Substitution series of a nanobody modelled against a histidine kinase

The binder covers an almost entirely helical surface of a histidine kinase, whose sequence here may represent a single domain. Leucine, isoleucine and alanine side chains give this surface a nonpolar character, and arginine, lysine and glutamate residues lie among them. The binder is a 117-residue nanobody (VHH). All structures and outcomes below come from computation, and no affinity has been measured.

Target sequence: MTQHWRIFLARLAPPGAILDFSAAEFALEVAINLRYCLNLVRPTPECIALADLVLMRARNYGEARMGHKPQLFAEAENALAKATRLLEIELEYCAKQNMKGSCEQAA

Starting nanobody: EVQLVESGGGLVQPGRSLTLSCAASGFSLSTYIMGWYRQAPGKQRELVAAILFRATDYADSVKGRFTISRDNAKNSIYLQMNSLRPEDTALYYCAAEGLGVSDEIYWGQGTQVTVSS

A model of the two together, with the target as the first chain:
Amino acid sequence: MTQHWRIFLARLAPPGAILDFSAAEFALEVAINLRYCLNLVRPTPECIALADLVLMRARNYGEARMGHKPQLFAEAENALAKATRLLEIELEYCAKQNMKGSCEQAA
Amino acid sequence: EVQLVESGGGLVQPGRSLTLSCAASGFSLSTYIMGWYRQAPGKQRELVAAILFRATDYADSVKGRFTISRDNAKNSIYLQMNSLRPEDTALYYCAAEGLGVSDEIYWGQGTQVTVSS
């Protein structure tokens, strides 16, 4: 589930890599993958907020690549990575709650 | 106006525990990515733990030993540090990052943690 997202993002942002994607193409790929991940769970409002944060930072990351300013690129990469890790954890929580809710709501 | 005040650092023996606290003022920490960073002498500052909503993340070197928590009523975060090792010796910083782009990080002054026998 969230492993696809980590693999996708790691492929797009390996250390020092310059991606072929335009900023708009990258943002679209991120949005498509976010929708896929959210469709696999019953997302909480927190999960949706984290997905929005990831998308916003993905757009900023794509723009920083176009700007060719190494400091801004590194900051954008770190910020995107941090948001992505937090989203992954919330997605796992949402998945566990779906499973727990099904079992524990037998009463 | 915006302030982060760390406390709870000190000198402890290996294997012991310590709790760091960070009180935020001038803003509500519930809508910020809150985190603990540390910097050992001669090294780069590194993220130790982060929290947003209920999601928490940790550096691999501290997983299973450190726990970040948040108390919205006290507008504070905590770092419970168990099974302390000499390599945990560092200046520990509380940080607040807004939910926008990456350029709004507020830092505390830091609290020293020294693990030595």

Numbering is sequential along each chain and follows no antibody scheme. Residues belong to the binder unless assigned to the target.

In the starting model, CDR2 covers target Glu46, Ala49 and Leu50 and the helical face from target Arg85 to Tyr93. CDR3 lies along target Leu53, Met56, Arg57 and Asn60, with Glu97 forming salt bridges to target Arg57 and Lys82. That lysine also meets Ile33 of CDR1 and hydrogen bonds to framework Tyr37. Each mutant is built from and compared with the current lead, initially the starting nanobody.

Mutant 1. On this prediction, Ala55Trp with Gly100Phe would make binding much weaker. In the current lead, Ala55 of CDR2 rests against target Leu86 and Ile89, and Gly100 of CDR3 makes a backbone hydrogen bond to target Arg57. The mutant cannot be placed reliably, perhaps because one or both sites lack room for an aromatic ring.

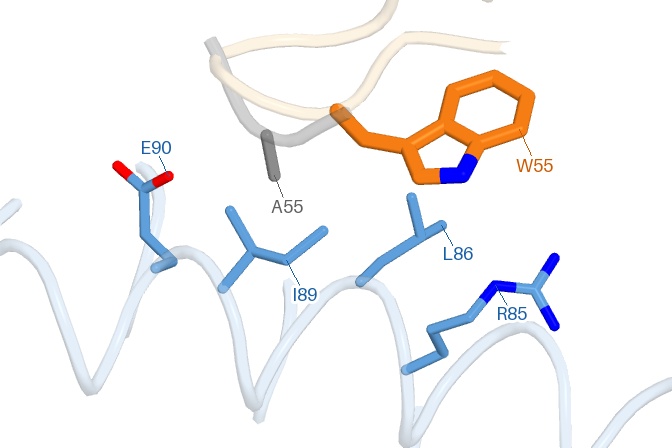
Ala55Trp, with the old side chain in gray, the new one in orange, and target Arg85, Leu86, Ile89 and Glu90 in blue. Each close-up shows one of several predicted models, with close polar atoms joined by dashes; the text goes by what most predictions agree on, which may be fewer bonds.

Mutant 2. If Ala55Val and Asp57Ala are engineered into CDR2, the target is predicted to find the binder a far looser partner. Asp57 normally forms a salt bridge with target Arg85 and touches target Ile89. Alanine removes that charge, while valine adds a branch beside target Leu86. No dependable complex emerges, and either change could be responsible.

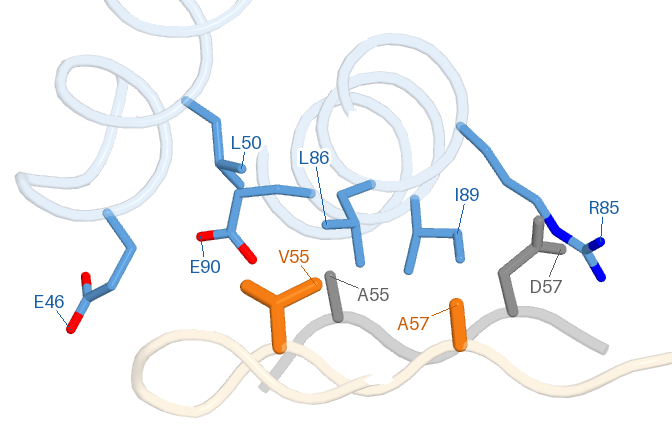
Ala55Val and Asp57Ala, with target Arg85, Leu86, Ile89 and Glu90.

Mutant 3. Adding Phe53Asn and Gly100Asp is expected to weaken binding greatly. The Phe53 ring in CDR2 lies across target Glu46, Ala49 and Leu50, a patch that a small polar amide would probably cover poorly. Aspartate might pair with target Arg57, but could also disturb the glycine backbone that bonds to it. The mutant's position is too uncertain to tell.

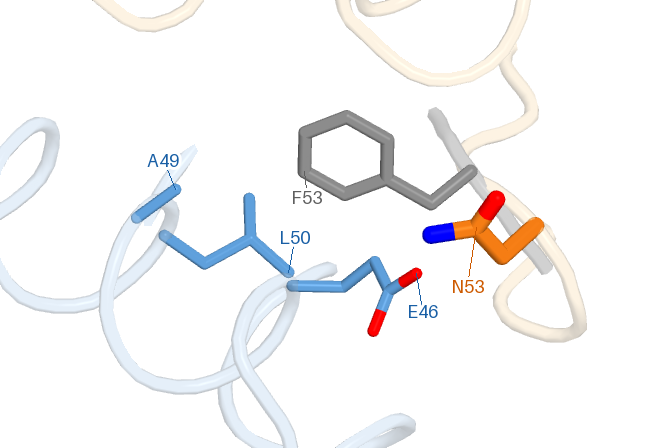
Phe53Asn beside target Glu46, Ala49 and Leu50.

Mutant 4. The Thr56Ile, Val101Pro mutant is predicted to gain affinity, and it becomes the current lead. In CDR3, Pro101 keeps valine's packing against target Met56 and Asn60 and adds a backbone hydrogen bond to the latter, while Asp103 now reaches target Ala79. Residue 56 of CDR2 only grazes target Ile89, before and after. Proline may hold the loop in a suitable shape, although its effect is not isolated.

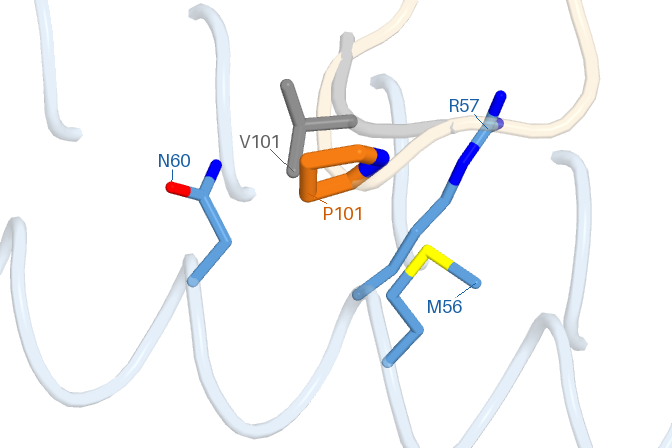
Val101Pro beside target Met56, Arg57 and Asn60.

Mutant 5. As modelled, Arg54Lys with Asp57Tyr would make binding much weaker. Arg54 of CDR2 forms salt bridges with target Glu46 and Glu90 and leans on target Tyr93. Lysine keeps the charge but lacks the broad guanidinium group, and tyrosine gives up the ion pair with target Arg85. Without a credible binding mode, these possible costs cannot be separated.

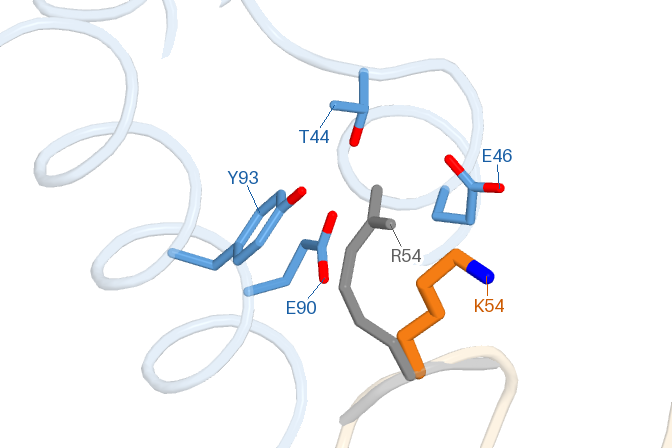
Arg54Lys, overlaid on the earlier design's pose, with target Glu46, Glu90 and Tyr93.

Mutant 6. With Arg54Leu and Leu99His built in, the binder is predicted to be a far looser partner, with no settled position on the target. Leucine cannot replace the arginine's pairing with the target glutamates. In CDR3, histidine puts a polar ring where Leu99 meets target Leu53, so both substitutions plausibly mismatch their surroundings.

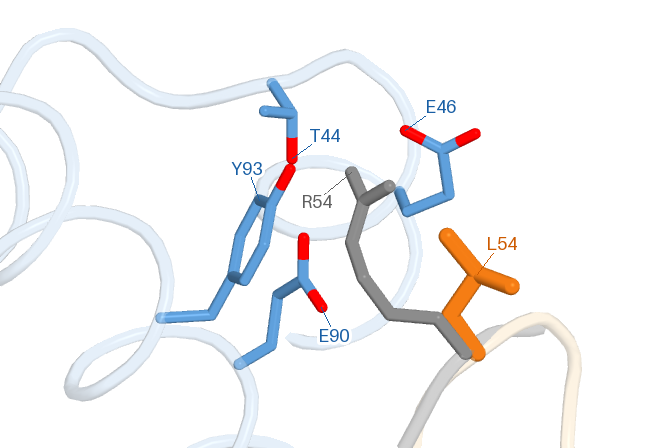
Arg54Leu, overlaid on the earlier design's pose, with target Glu46, Glu90 and Tyr93.

Mutant 7. Adding Leu52Ala and Ala55Leu should, by computation, weaken binding sharply. Within CDR2, this pair trims the side chain that contacts target Leu50 and enlarges the one facing target Leu86 and Ile89. The resulting complex is poorly defined, but a gap at the first site or crowding at the second would be a reasonable explanation.

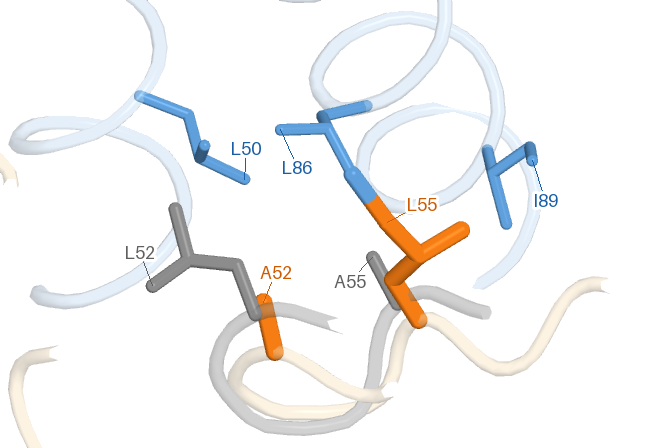
Leu52Ala and Ala55Leu, with target Leu50, Leu86 and Ile89.

Mutant 8. The Phe53Arg, Asp57Tyr mutant is predicted to lose much of its affinity. It gives up the aromatic cover over target Ala49 and Leu50 along with the salt bridge to target Arg85. Arginine could in principle pair with target Glu46, but there is no trustworthy structure to support such compensation.

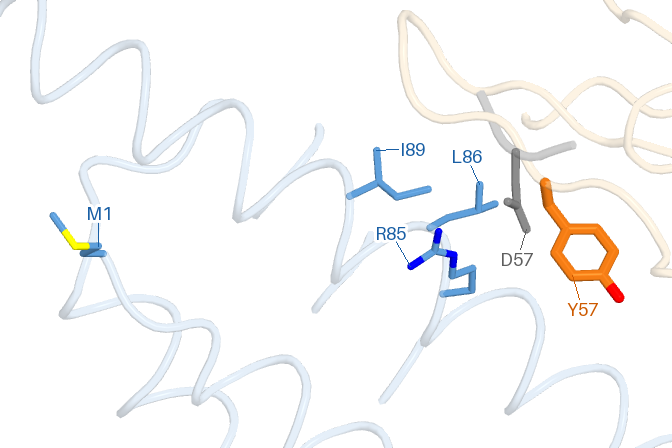
Asp57Tyr beside target Arg85, Leu86 and Ile89.

Mutant 9. On this prediction, Asp57Glu with Pro101Leu would make binding far weaker, and the docking becomes uncertain. Glutamate retains the negative charge facing target Arg85 but carries it one carbon farther out. Leucine removes the proline's backbone constraint beside target Met56 and Asn60. Altered geometry at either site may account for the loss.

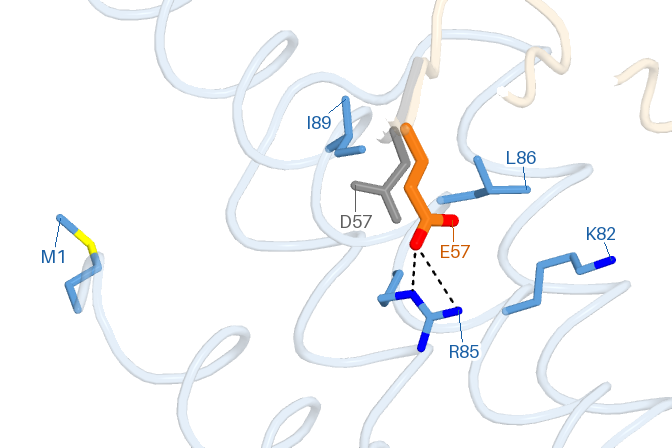
Asp57Glu beside target Lys82, Arg85, Leu86 and Ile89.

Mutant 10. If Ile33Phe and Ala55Val are introduced, the target is expected to find the binder a much looser partner. Both original residues contact target Leu86, and both replacements are larger. Crowding around that leucine would fit the other mutants that enlarge Ala55, although no reliable complex is available to show it.

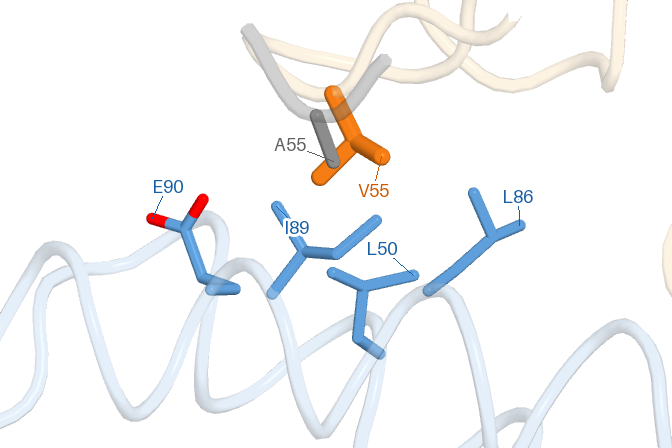
Ala55Val among target Leu50, Leu86, Ile89 and Glu90.

Mutant 11. Adding Phe53Gly and Ile105Leu is predicted to weaken binding severely, leaving the binder's placement unresolved. Glycine removes the ring that covers target Glu46, Ala49 and Leu50 and makes the backbone more flexible. Ile105 of CDR3 merely brushes target Lys82 and changes conservatively, so the missing phenylalanine is the likelier cause.

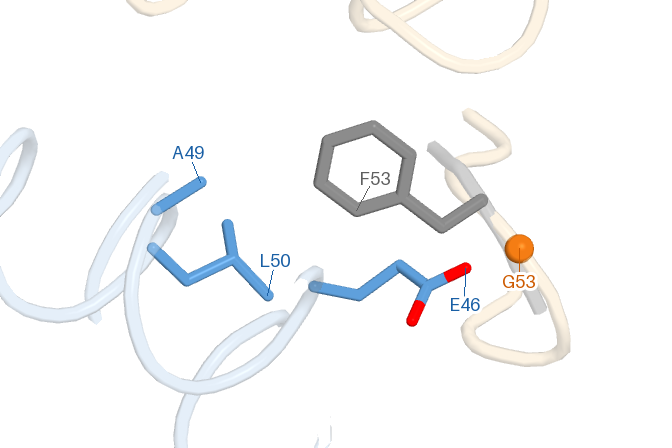
Phe53Gly beside target Glu46, Ala49 and Leu50.

Mutant 12. The Ile33Met, Ile105Tyr mutant is computed to lose affinity. Methionine preserves the contact with target Leu86, and tyrosine skims target Ala79 and Lys82, adding little to isoleucine's marginal contact. Framework Leu47 also gains packing against target Lys82. These contacts do not explain the decline.

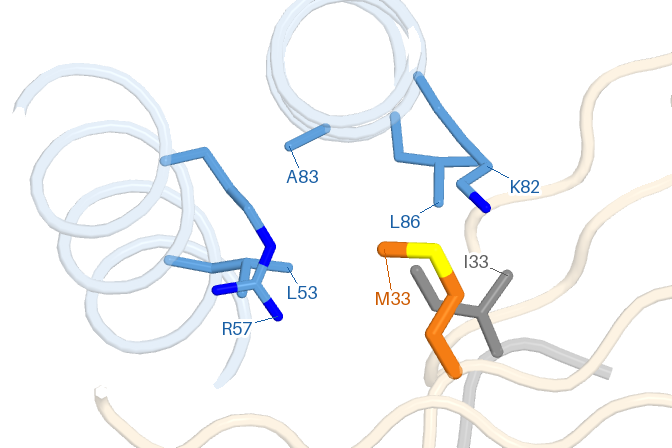
Ile33Met among target Leu53, Arg57, Lys82 and Leu86.

Mutant 13. As modelled, Asp57Arg with Pro101Leu would make binding much weaker. A positive charge replaces the salt-bridge partner of target Arg85, and CDR3 again loses its proline beside target Asn60. No convincing arrangement is found. Charge repulsion may contribute, but mutant 9 fares similarly with the negative charge retained.

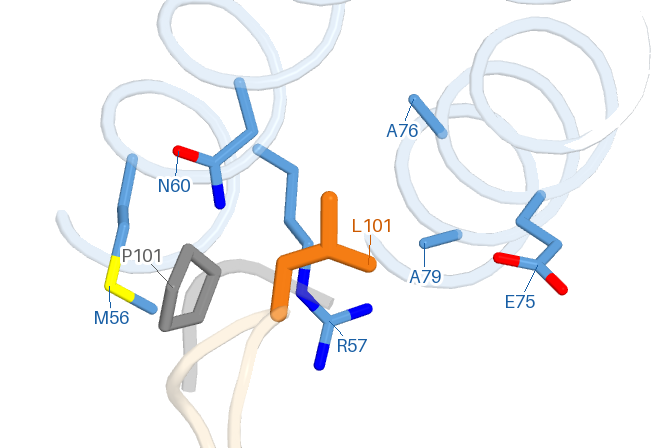
Pro101Leu with target Met56, Arg57 and Asn60.

Mutant 14. If Ser28Thr and Asp103Leu are engineered in, the target is predicted to find the binder a tighter partner, and this mutant becomes the current lead. Whereas Asp103 contacts only target Ala79, Leu103 nestles against target Arg57, Glu75, Ala76 and Ala79. Elsewhere, Ile33 gains contact with target Leu53, and Leu47 and Ala50 with target Lys82. Residue 28 in CDR1 makes no persistent contact in either form. The gain therefore probably comes from leucine, which suits alanine methyl groups and the aliphatic stems of charged side chains.

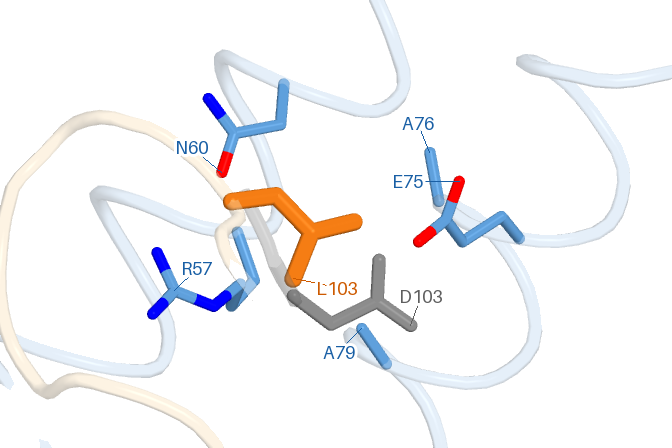
Asp103Leu, with the old binder overlaid on the new pose, among target Arg57, Glu75, Ala76 and Ala79.

Mutant 15. Adding Pro101Leu and Leu103Asp is expected to make binding far weaker. Leu101 contacts target Met56 and Asn60 without the backbone hydrogen bond, and Asp103 finds no stable partner. Ile33 loses its packing against target Leu53 and Lys82, and Leu47 also leaves that lysine, although Glu97 packs closer to it. A defined complex nevertheless survives with Leu101, which suggests that changing Asp57 contributes to the losses in mutants 9 and 13.

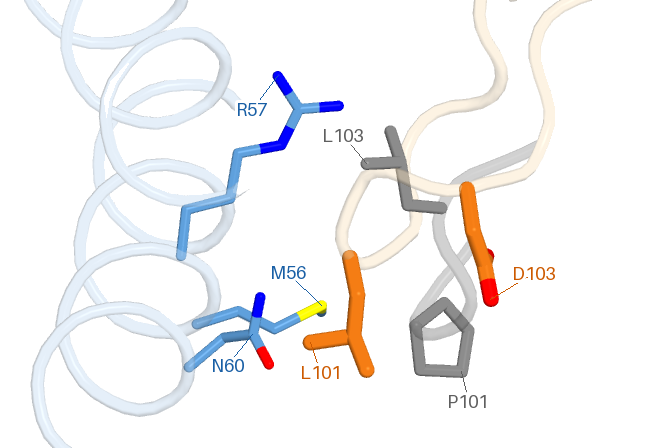
Pro101Leu and Leu103Asp, with the old binder overlaid on the new pose, near target Met56, Arg57 and Asn60.

Mutant 16. The Gly98Glu, Leu99Glu mutant is predicted to lose a great deal of affinity. In CDR3, the backbone hydrogen bond from Gly98 to target Arg57 and the packing of Leu99 against target Leu53 both dwindle to glancing contacts. Leu103 loses target Arg57, and Leu47 and Ala50 lose target Lys82. A new hydrogen bond from Arg54 to target Thr44 and packing of Glu97 against target Arg57 do not compensate. The carboxylates seem ill suited to a segment that approaches a partly nonpolar helix so closely.

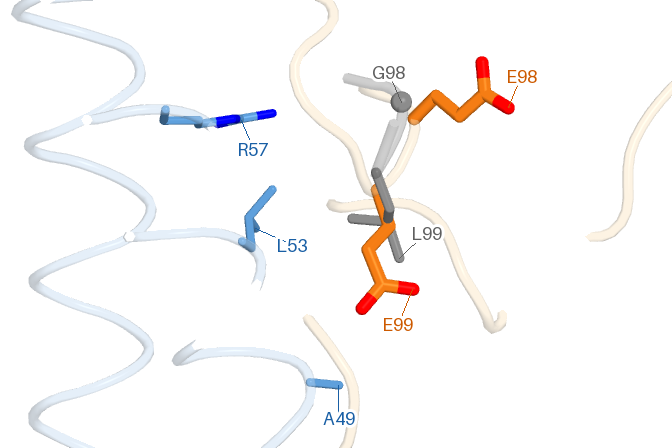
Gly98Glu and Leu99Glu, with target Ala49, Leu53 and Arg57.

Mutant 17. On this prediction, Ile56Thr with Pro101Leu would make binding weaker. Residue 56 remains at the fringe of target Leu86 and Ile89. Leu101 keeps the backbone hydrogen bond to target Asn60, but its packing shifts from target Met56 to target Arg59. The loss is milder than in mutant 15, which shares Pro101Leu, and this supports a role for the Leu103 retained here.

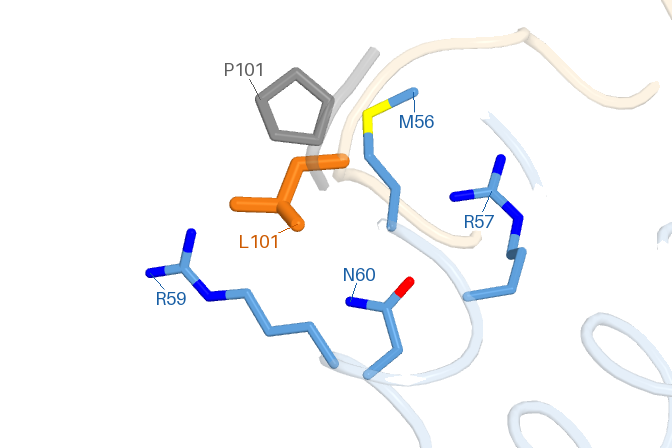
Pro101Leu beside target Met56, Arg57, Arg59 and Asn60.

Mutant 18. With Ala50Gln and Arg54Met in CDR2, the binder is predicted to be a looser partner. Gln50 trades alanine's packing against target Lys82 for a hydrogen bond to its backbone and a contact with target Leu86, while Ile33 loses touch with that lysine. Met54 stays against target Tyr93 but cannot form the salt bridge to target Glu90. The lost ion pair may outweigh the glutamine's new contacts.

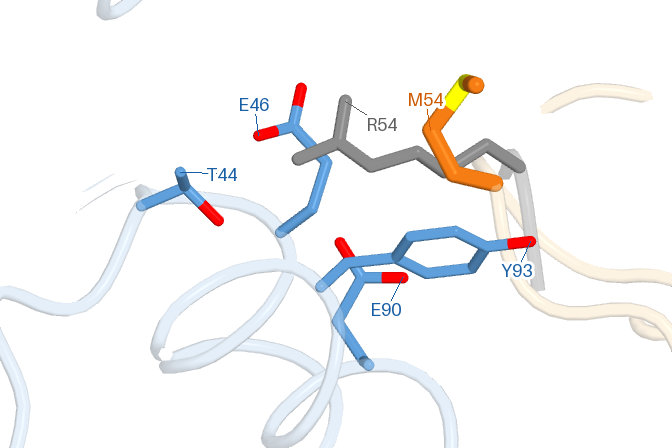
Arg54Met beside target Thr44, Glu46, Glu90 and Tyr93.

The best design of the series is mutant 14, which carries Ser28Thr, Thr56Ile, Val101Pro and Asp103Leu. Its predicted binding is far better than that of the starting nanobody, and its interface is modelled with confidence.

Final nanobody: EVQLVESGGGLVQPGRSLTLSCAASGFTLSTYIMGWYRQAPGKQRELVAAILFRAIDYADSVKGRFTISRDNAKNSIYLQMNSLRPEDTALYYCAAEGLGPSLEIYWGQGTQVTVSS

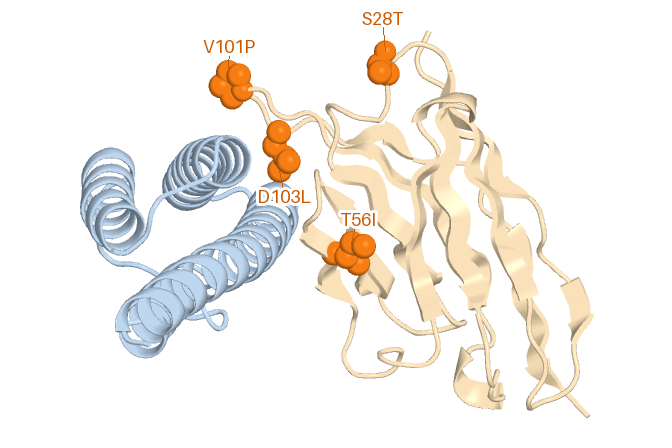
The whole final complex, with the target in pale blue, the binder in pale orange and the side chains that differ from the start as orange spheres.

Against this target, the predictions favor closely fitted nonpolar side chains together with complementary charges. In CDR2, they favor Leu52 and an aromatic Phe53 over target Leu50, and a small Ala55 against target Leu86 and Ile89. The preferred charge pairs are Arg54 with target Glu90, Asp57 with target Arg85, and, though never varied, Glu97 with target Arg57 and Lys82. Ile33, Tyr37, Leu47 and Ala50 complete the surroundings of that lysine. In CDR3, the models favor glycines at 98 and 100 for backbone bonds to target Arg57, Leu99 on target Leu53, a rigid Pro101 beside target Met56 and Asn60, and a hydrophobic Leu103 over target Ala76 and Ala79.

Because the substitutions come in pairs, these single-site preferences remain inferences. Taken together, the predictions favor designs that avoid extra bulk at binder positions 33, 55, 98 and 100, avoid polar or charged residues at 53, 99 and 103, and leave Arg54 and Asp57 in place.